# A nanobody against the Hpt domain-containing protein of Eisenbergiella tayi

The nanobody covered a mostly helical surface of its target, an Hpt domain-containing protein from Eisenbergiella tayi, where hydrophobic side chains lay among polar and charged ones. All structures and outcomes here were computational predictions, and none was tested by experiment.

Target sequence: MKFLKMVLKDTSFKDLCDAMEEQDYEKAFRAVHTLKGVLLNLGLTVQGRYAAALTEALRGRQENEEIKPLFTQLVSSYGEMCSAIKELAETSETGGIQNG

Starting nanobody: QVQLQESGGGLVQPGGSLRLSCSASGSTFRILAMGWYRQALGKQRELVANITSGGYIYYIDSVKGRFTISRDNAKNMVYLQMNSLKPEDTAVYFCNALLFSGPYPGLLDEYWGQGTQVTVSS

The predicted pose of the binder on its target:
């Protein structure tokens, strides 16, 4: 689980969000391509597959009908992942004690 | 600290409609995304629809064409128009908000409302 904190220190997701806000699809492609590698190397397979799909949709660096839904789906999945990592980190730091 | 408040749940017959609303307060920073999850009795909470500050939208397949999400960025409001409701849509619906606020550049913080019950039954 220590490796899951590494995803929180990575800047690729924030870079992707910034690039999408600017509609800079060259930067968005580079960010999501890096993010895909980070997620898959850490075994975060669900989020990694969403990032991979978005990478392929952005490969042409031009808007198409898949980019926005794929980005929005990744955002939600990434947020769920961050919450889970945060809770695991808190449990590990408090000694992992569970009541009930 | 973001606080979310849902409204608009209720009891409707199959084929009916409801409109859920959610307001976010407590932060002047842009909320990256707002959305709706639902949790039916005995099931895991699932994403229903999500919308980013830029207006980018995602729906799960089971609600496409029936549900419409929209957002008022100036008021930090998100809405879910739910048409052609089915008994399988019965759940507690939770508002969700995502924003960057932590010390880690990759940390997307998640906030939840208390939920509003939607019941579709004859």
């Amino acid at each position: 689980m220590k490796f899951l904190k590494m995803v929180l220190k990575d800047t690729s997701f924030k870079d992707l969000c910034d690039a999408m806000e600017e509609q800079d699809y060259e930067k968005a492609f580079r960010a999501v391509h890096t993010l895909k590698g980070v997620l898959l190397n850490l075994g975060l397979t669900v989020q990694g597959r969403y990032a991979a799909a978005l990478t392929e949709a952005l490969r042409g660096r031009q808007e198409n009908e898949e980019i926005k839904p794929l980005f929005t789906q990744l955002v939600s999945s990434y947020g769920e992942m961050c919450s889970a990592i945060k809770e695991l980190a808190e449990t590990s730091e408090t000694g992992g004690i569970q009541n009930g | 600290q973001v606080q979310l408040q849902e409204s608009g749940g209720g009891l409707v017959q199959p084929g009916g409609s409801l409109r859920l609303s959610c307001s976010a307060s407590g932060s002047t920073f842009r909320i990256l995304a707002m959305g709706w999850y639902r949790q039916a009795l005995g099931k895991q909470r699932e994403l229903v629809a999500n919308i980013t500050s830029g207006g980018y939208i995602y729906y799960i397949d089971s609600v496409k064409g029936r549900f419409t999400i929209s957002r008022d960025n100036a008021k930090n409001m998100v809405y879910l128009q739910m048409n052609s409701l089915k008994p399988e849509d019965t759940a507690v619906y939770f508002c969700n908000a995502l924003l960057f606020s932590g010390p880690y550049p990759g940390l997307l913080d998640e906030y939840w409302g208390q939920g509003t019950q939607v019941t579709v039954s004859s």

Residues are numbered sequentially along each chain, with no antibody numbering scheme. Every mutation was in the binder, and each round began from the running best, initially the starting nanobody.

## The binding loops around target Phe13 and Cys17

In round 1, L32N left the nanobody a weaker predicted binder. Leu32, in CDR1, had packed against target Cys17 and Val75, whereas asparagine only grazed them. A polar amide probably made a poor substitute for leucine on this nonpolar patch, and the mutation was dropped.

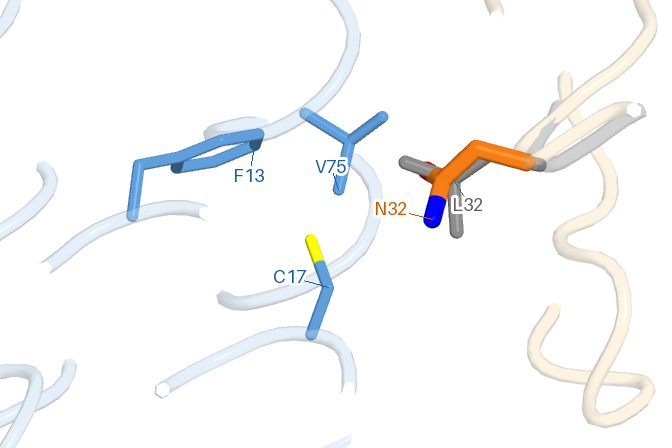
Position 32 in L32N beside target Phe13, Cys17 and Val75, with the old side chain gray, the new one orange and target residues blue. Dashes in these pictures mark polar contacts in a single prediction; a bond that most other predictions lack is treated as absent in the text.

Round 2 put T52G+L108Q on the binder, and predicted affinity fell far below the running best. Thr52 in CDR2 had rested on target Thr72, and Leu108 in CDR3 on target Phe13, Tyr78 and Gly79. The variant could not be placed reliably. Removing one side chain and making the other polar may have undermined two contact sites at once, so both original residues stayed.

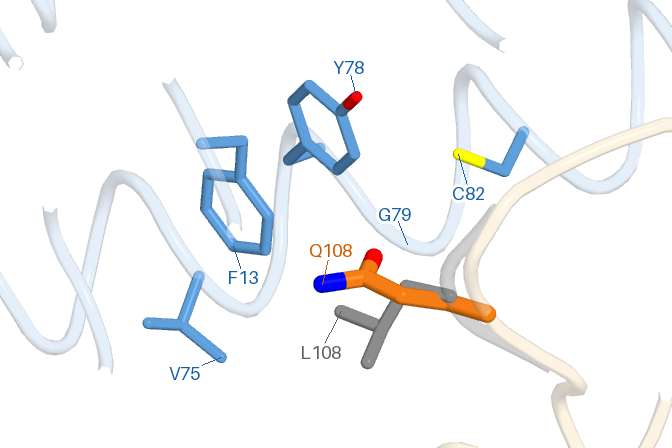
L108Q overlaid on the earlier design's pose, with target Phe13, Val75, Tyr78, Gly79 and Cys82.

Following T28I+L107G in round 3, modelled binding was greatly reduced. Thr28 in CDR1 had made no consistent contact, while Leu107 in CDR3 had touched target Leu8 and Cys82. With no dependable pose for the variant, the contacts could not show which mutation was responsible. The pair was discarded.

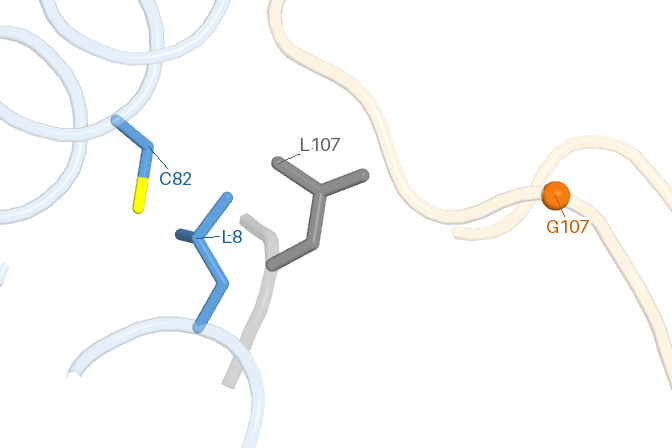
L107G overlaid on the earlier design's pose, near target Leu8 and Cys82.

In round 4, S53T strengthened predicted binding. Ser53 in CDR2 had only brushed target Glu21, and threonine made no steady contact at all. Elsewhere, binder Leu32 gained packing against target Phe13, and binder Tyr58 against target Pro69. The branched side chain may have helped indirectly by adjusting how the loop sat. This variant became the running best.

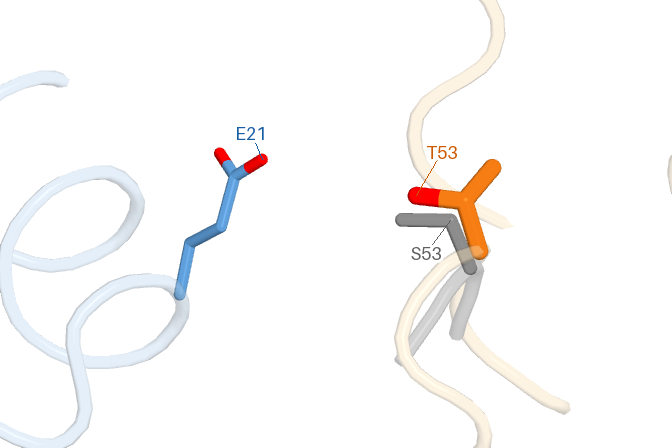
S53T shown with target Glu21.

## The CDR3 loop and the CDR2 tyrosines

With Y58H+G106N in round 5, the binder appeared in the model to bind far less tightly. Tyr58 in CDR2 had lain across target Pro69, Thr72 and Gln73 and hydrogen bonded to Gln73; the smaller histidine kept only Thr72. In CDR3, the backbone of Gly106 had hydrogen bonded to target Tyr78. Asparagine instead bonded to the backbone of target Leu8 and touched Asp10 and Thr11.

Binder Tyr104 also gained contact with target Lys86, while framework Tyr37 lost its packing on target Glu80. The new contacts apparently did not make up for the old ones, and neither mutation was kept.

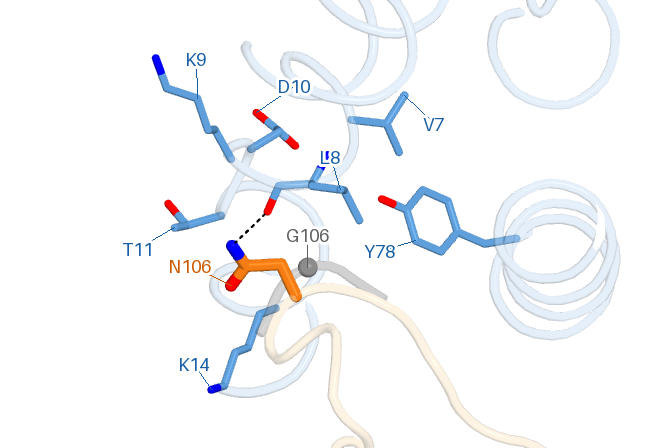
G106N among target Val7, Leu8, Lys9, Asp10, Thr11, Lys14 and Tyr78.

In round 6, the G102E+L107V substitutions, both in CDR3, enhanced predicted affinity. Position 102 had no lasting target contact as either glycine or glutamate. Valine at 107 retained leucine's packing on target Leu8 and Cys82 but no longer reached Lys86. These contacts did not explain the gain, and both mutations were carried forward in the new running best.

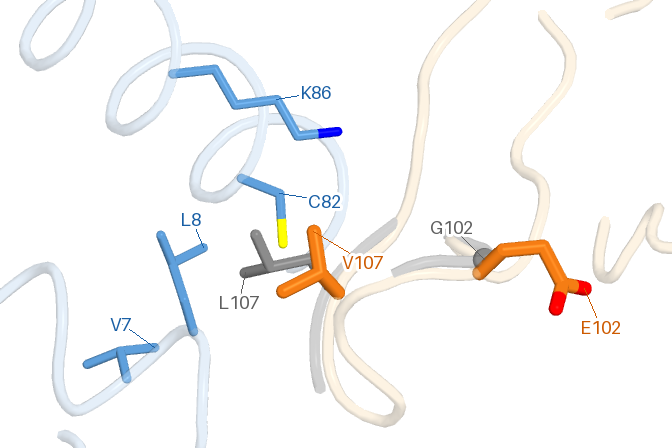
L107V and G102E, with target Val7, Leu8, Cys82 and Lys86.

G106I+L108H, in round 7, left a much weaker predicted binder, with no trustworthy pose. The Gly106 backbone had bonded to target Tyr78, while Leu108 had packed against target Phe13, Tyr78 and Gly79 and bonded through its backbone to Lys86. Isoleucine could have restricted a turn that needed glycine's flexibility, and histidine brought a polar ring to a largely hydrophobic site. The running best was unchanged.

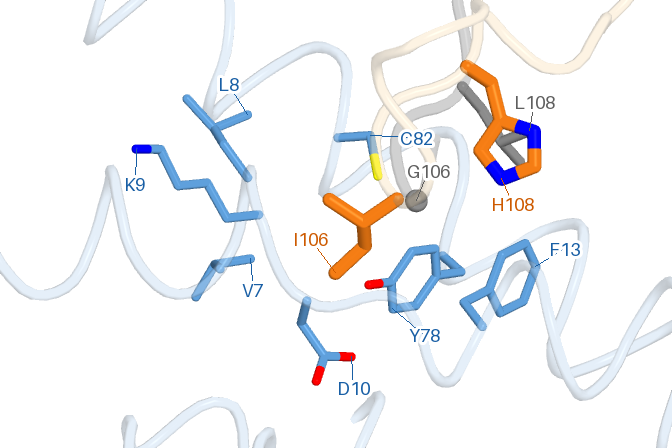
G106I and L108H beside target Val7, Leu8, Lys9, Asp10, Phe13, Tyr78 and Cys82.

Round 8 placed N50W+Y56D in CDR2, and computed affinity decreased sharply. Asn50 had touched target Thr72 and hydrogen bonded to Ser76. Tyr56 had packed against target Met20, Lys68 and Phe71, with hydrogen bonds to the Met20 backbone and, from its own backbone, to Thr72. The variant's position was uncertain. Tryptophan may have crowded a small polar site while aspartate removed a broad aromatic contact, and both were set aside.

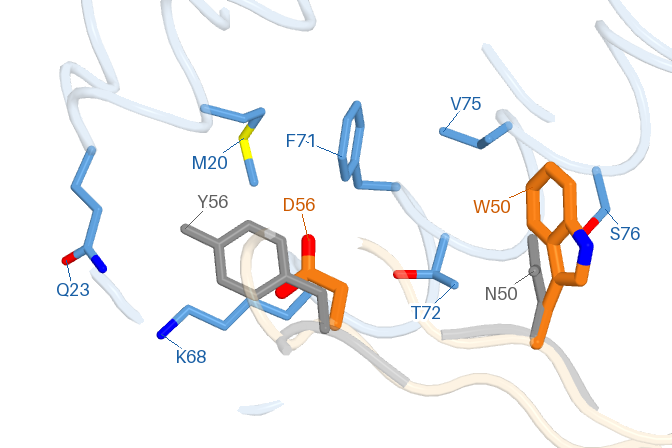
Y56D and N50W overlaid on the earlier design's pose, with target Met20, Gln23, Lys68, Phe71, Thr72, Val75 and Ser76.

## Target Thr11 and the Phe13 patch

Following I57Q+P105F in round 9, predicted binding was essentially unaltered. Position 57 in CDR2 only skimmed the target with either side chain. In CDR3, Phe105 kept proline's contact with target Thr11 and added Lys9.

Binder Gly106 traded its hydrogen bond to target Tyr78 for one to the Asp10 backbone. Binder Phe100 and Glu110 gained packing on target Phe13 and Gly79, respectively, while binder Tyr104 lost target Leu8. The gains and losses seemed to cancel, and the running best stood.

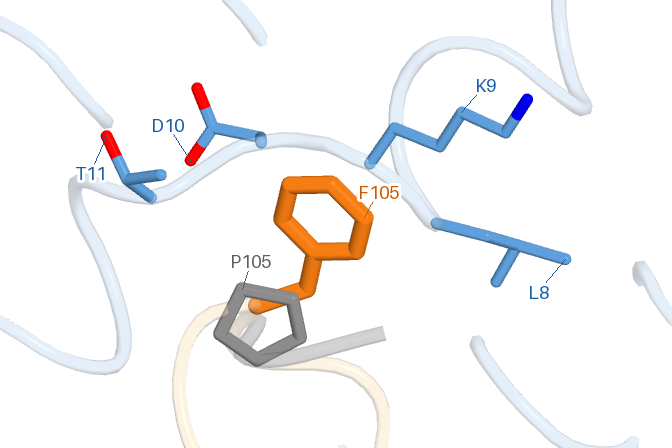
P105F next to target Leu8, Lys9, Asp10 and Thr11.

In round 10, L32Y+P105F greatly weakened predicted binding and gave no convincing pose. Leu32 had fitted against target Phe13, Cys17 and Val75, and Pro105 against target Thr11. Because P105F had been tolerated in round 9, albeit with another partner, tyrosine was the likelier cause, perhaps being too bulky for leucine's place. Neither mutation was retained.

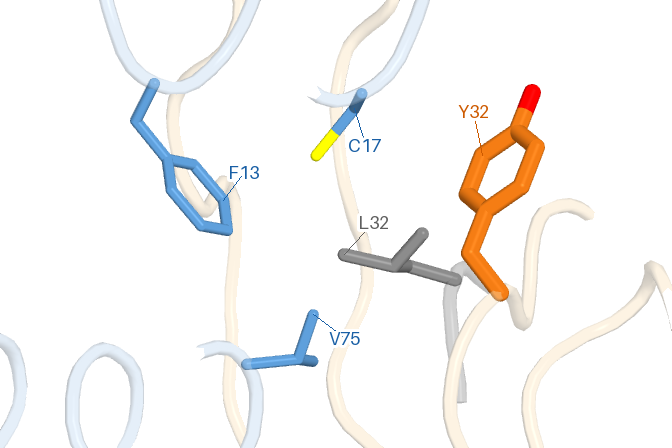
L32Y overlaid on the earlier design's pose, with target Phe13, Cys17 and Val75.

With L108F in round 11, the binder was predicted to hold the target far less tightly. Leu108 had nestled against target Phe13, Tyr78 and Gly79, but the phenylalanine variant could not be positioned with confidence. This single mutation suggested that hydrophobicity was not enough: the site probably required leucine's size and branched shape. Leucine stayed.

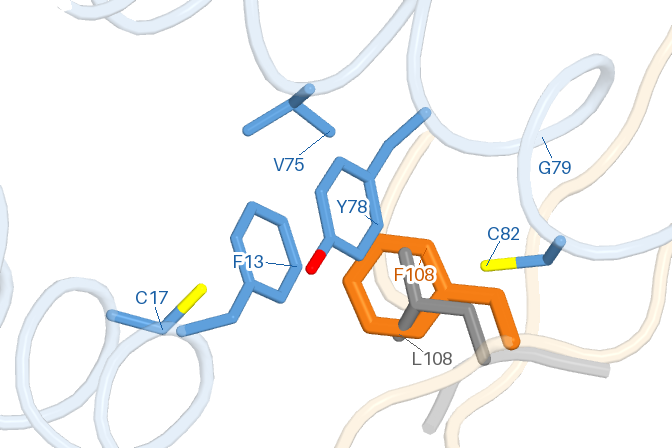
L108F among target Phe13, Cys17, Val75, Tyr78, Gly79 and Cys82.

## The helix bearing target Thr72

In round 12, the Y58R+F100Y substitutions markedly reduced predicted affinity. Arg58 still packed on target Thr72 and Gln73 but lacked tyrosine's hydrogen bond to Gln73. Tyr100 in CDR3 touched target Lys14 and Cys17, just as phenylalanine had. Meanwhile, binder Asn50 and Thr52 lost their packing on target Thr72, and binder Tyr37 on target Glu80. This suggested a wider loosening of the interface, and the pair was dropped.

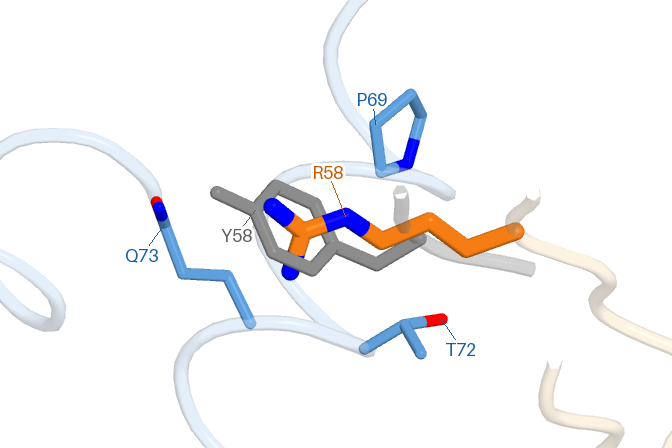
Y58R alongside target Pro69, Thr72 and Gln73.

Y58V+G106A, in round 13, left a far weaker predicted binder whose placement was unresolved. Valine could offer neither the ring that Tyr58 had laid on target Thr72 and Gln73 nor its hydroxyl. Alanine added a methyl group where the Gly106 backbone had approached target Tyr78. Either could have been costly, and both were discarded.

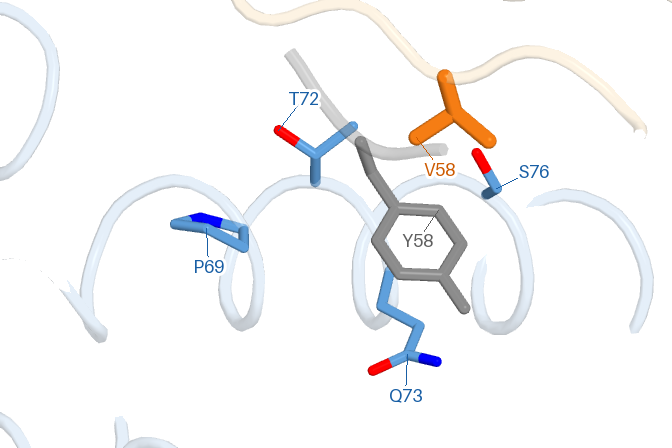
Y58V with target Pro69, Thr72, Gln73 and Ser76.

Round 14 put Y56W on the binder, and predicted affinity roughly matched the running best. Tryptophan preserved the packing on target Lys68 and Phe71 and the backbone hydrogen bond to Thr72, but lost both interactions with Met20. A different aromatic ring thus seemed sufficient here, although it offered no clear advantage and Tyr56 remained.

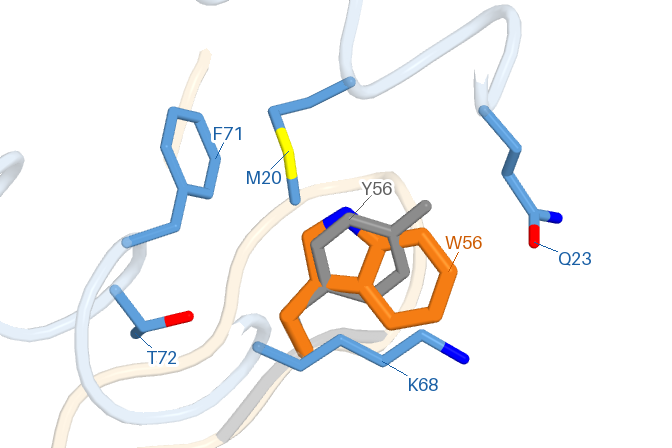
Y56W against target Met20, Gln23, Lys68, Phe71 and Thr72.

## The Cys17 patch and the interface rim

Following L32R+I57Y in round 15, modelled binding was reduced. Arginine made no consistent contact where Leu32 had packed on target Phe13, Cys17 and Val75. Tyr57, like isoleucine, only grazed target Pro69 and Thr72. Binder Phe100 and Glu110 picked up target Phe13 and Gly79, respectively, but a charged side chain probably suited the leucine site too poorly for this to compensate. The pair was not kept.

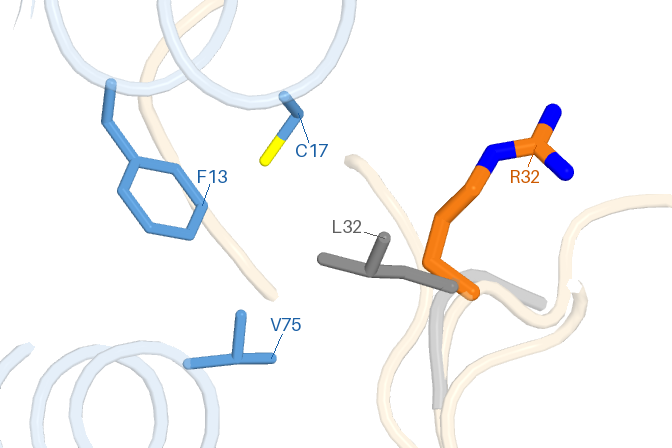
L32R near target Phe13, Cys17 and Val75.

In round 16, G54K+V107G strengthened predicted binding, and the variant became the running best. Gly54 in CDR2 had no steady contact, while lysine lightly touched target Glu21 and Gln23. Glycine at 107 reduced valine's packing on target Leu8 and Cys82 to a glancing touch, and binder Glu110 gained contact with target Gly79.

Attraction between lysine and Glu21, or a more flexible CDR3, might have helped, but the two effects were not separated. Glycine had also appeared at 107 in round 3, so that loss may have reflected T28I or the different surrounding sequence.

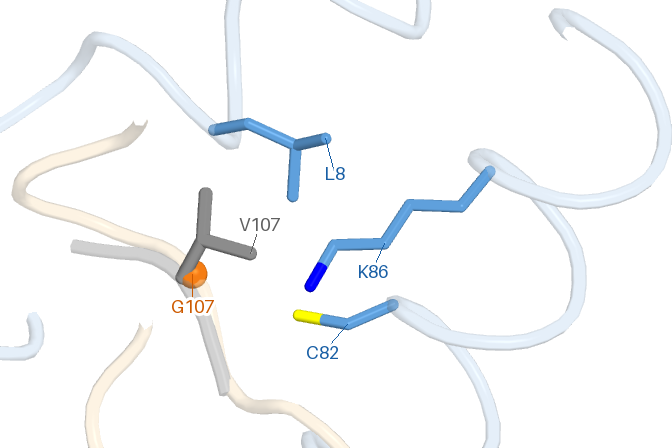
V107G beside target Leu8, Cys82 and Lys86.

## The whole interface

The best design overall carried S53T+G54K+G102E+L107G, having reached Gly107 by way of valine. It had a confidently modelled interface and was predicted to bind far better than the starting nanobody.

Final nanobody: QVQLQESGGGLVQPGGSLRLSCSASGSTFRILAMGWYRQALGKQRELVANITTKGYIYYIDSVKGRFTISRDNAKNMVYLQMNSLKPEDTAVYFCNALLFSEPYPGGLDEYWGQGTQVTVSS

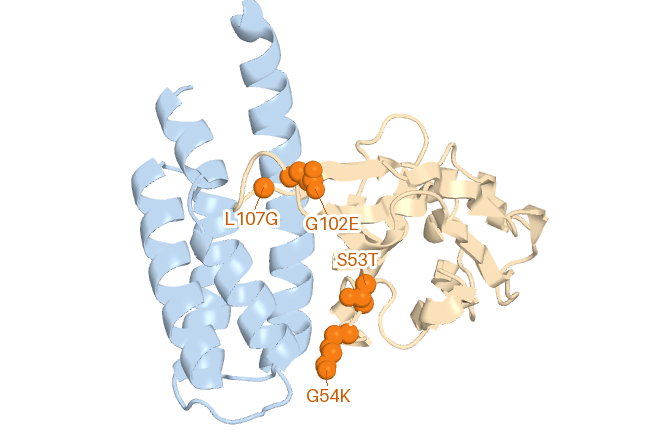
The final complex, with the target pale blue, the binder pale orange and side chains that differ from the start as orange spheres.

The predictions favored leucine at binder positions 32 and 108, covering the hydrophobic surface around target Phe13. Single mutations supported both: polar asparagine at 32 and larger phenylalanine at 108 each lowered predicted affinity. Position 56 accepted either tyrosine or tryptophan against target Lys68 and Phe71.

They also favored keeping binder Tyr58 on target Thr72 and Gln73, Gly106 with its backbone close to the target, and the small polar Asn50 and Thr52, although these were changed only in pairs. Binder Tyr37, Asp109 and Glu110 supplied polar links to target Glu80, Lys86 and Ser83, respectively, but were never varied.

The predicted gains came from positions that made little contact or, like 107, could give some up. For this target, the predictions favored exploring that rim while avoiding polar, charged or bulkier replacements for the two leucines, added side chains at 106, and loss of the aromatic rings at 56 and 58.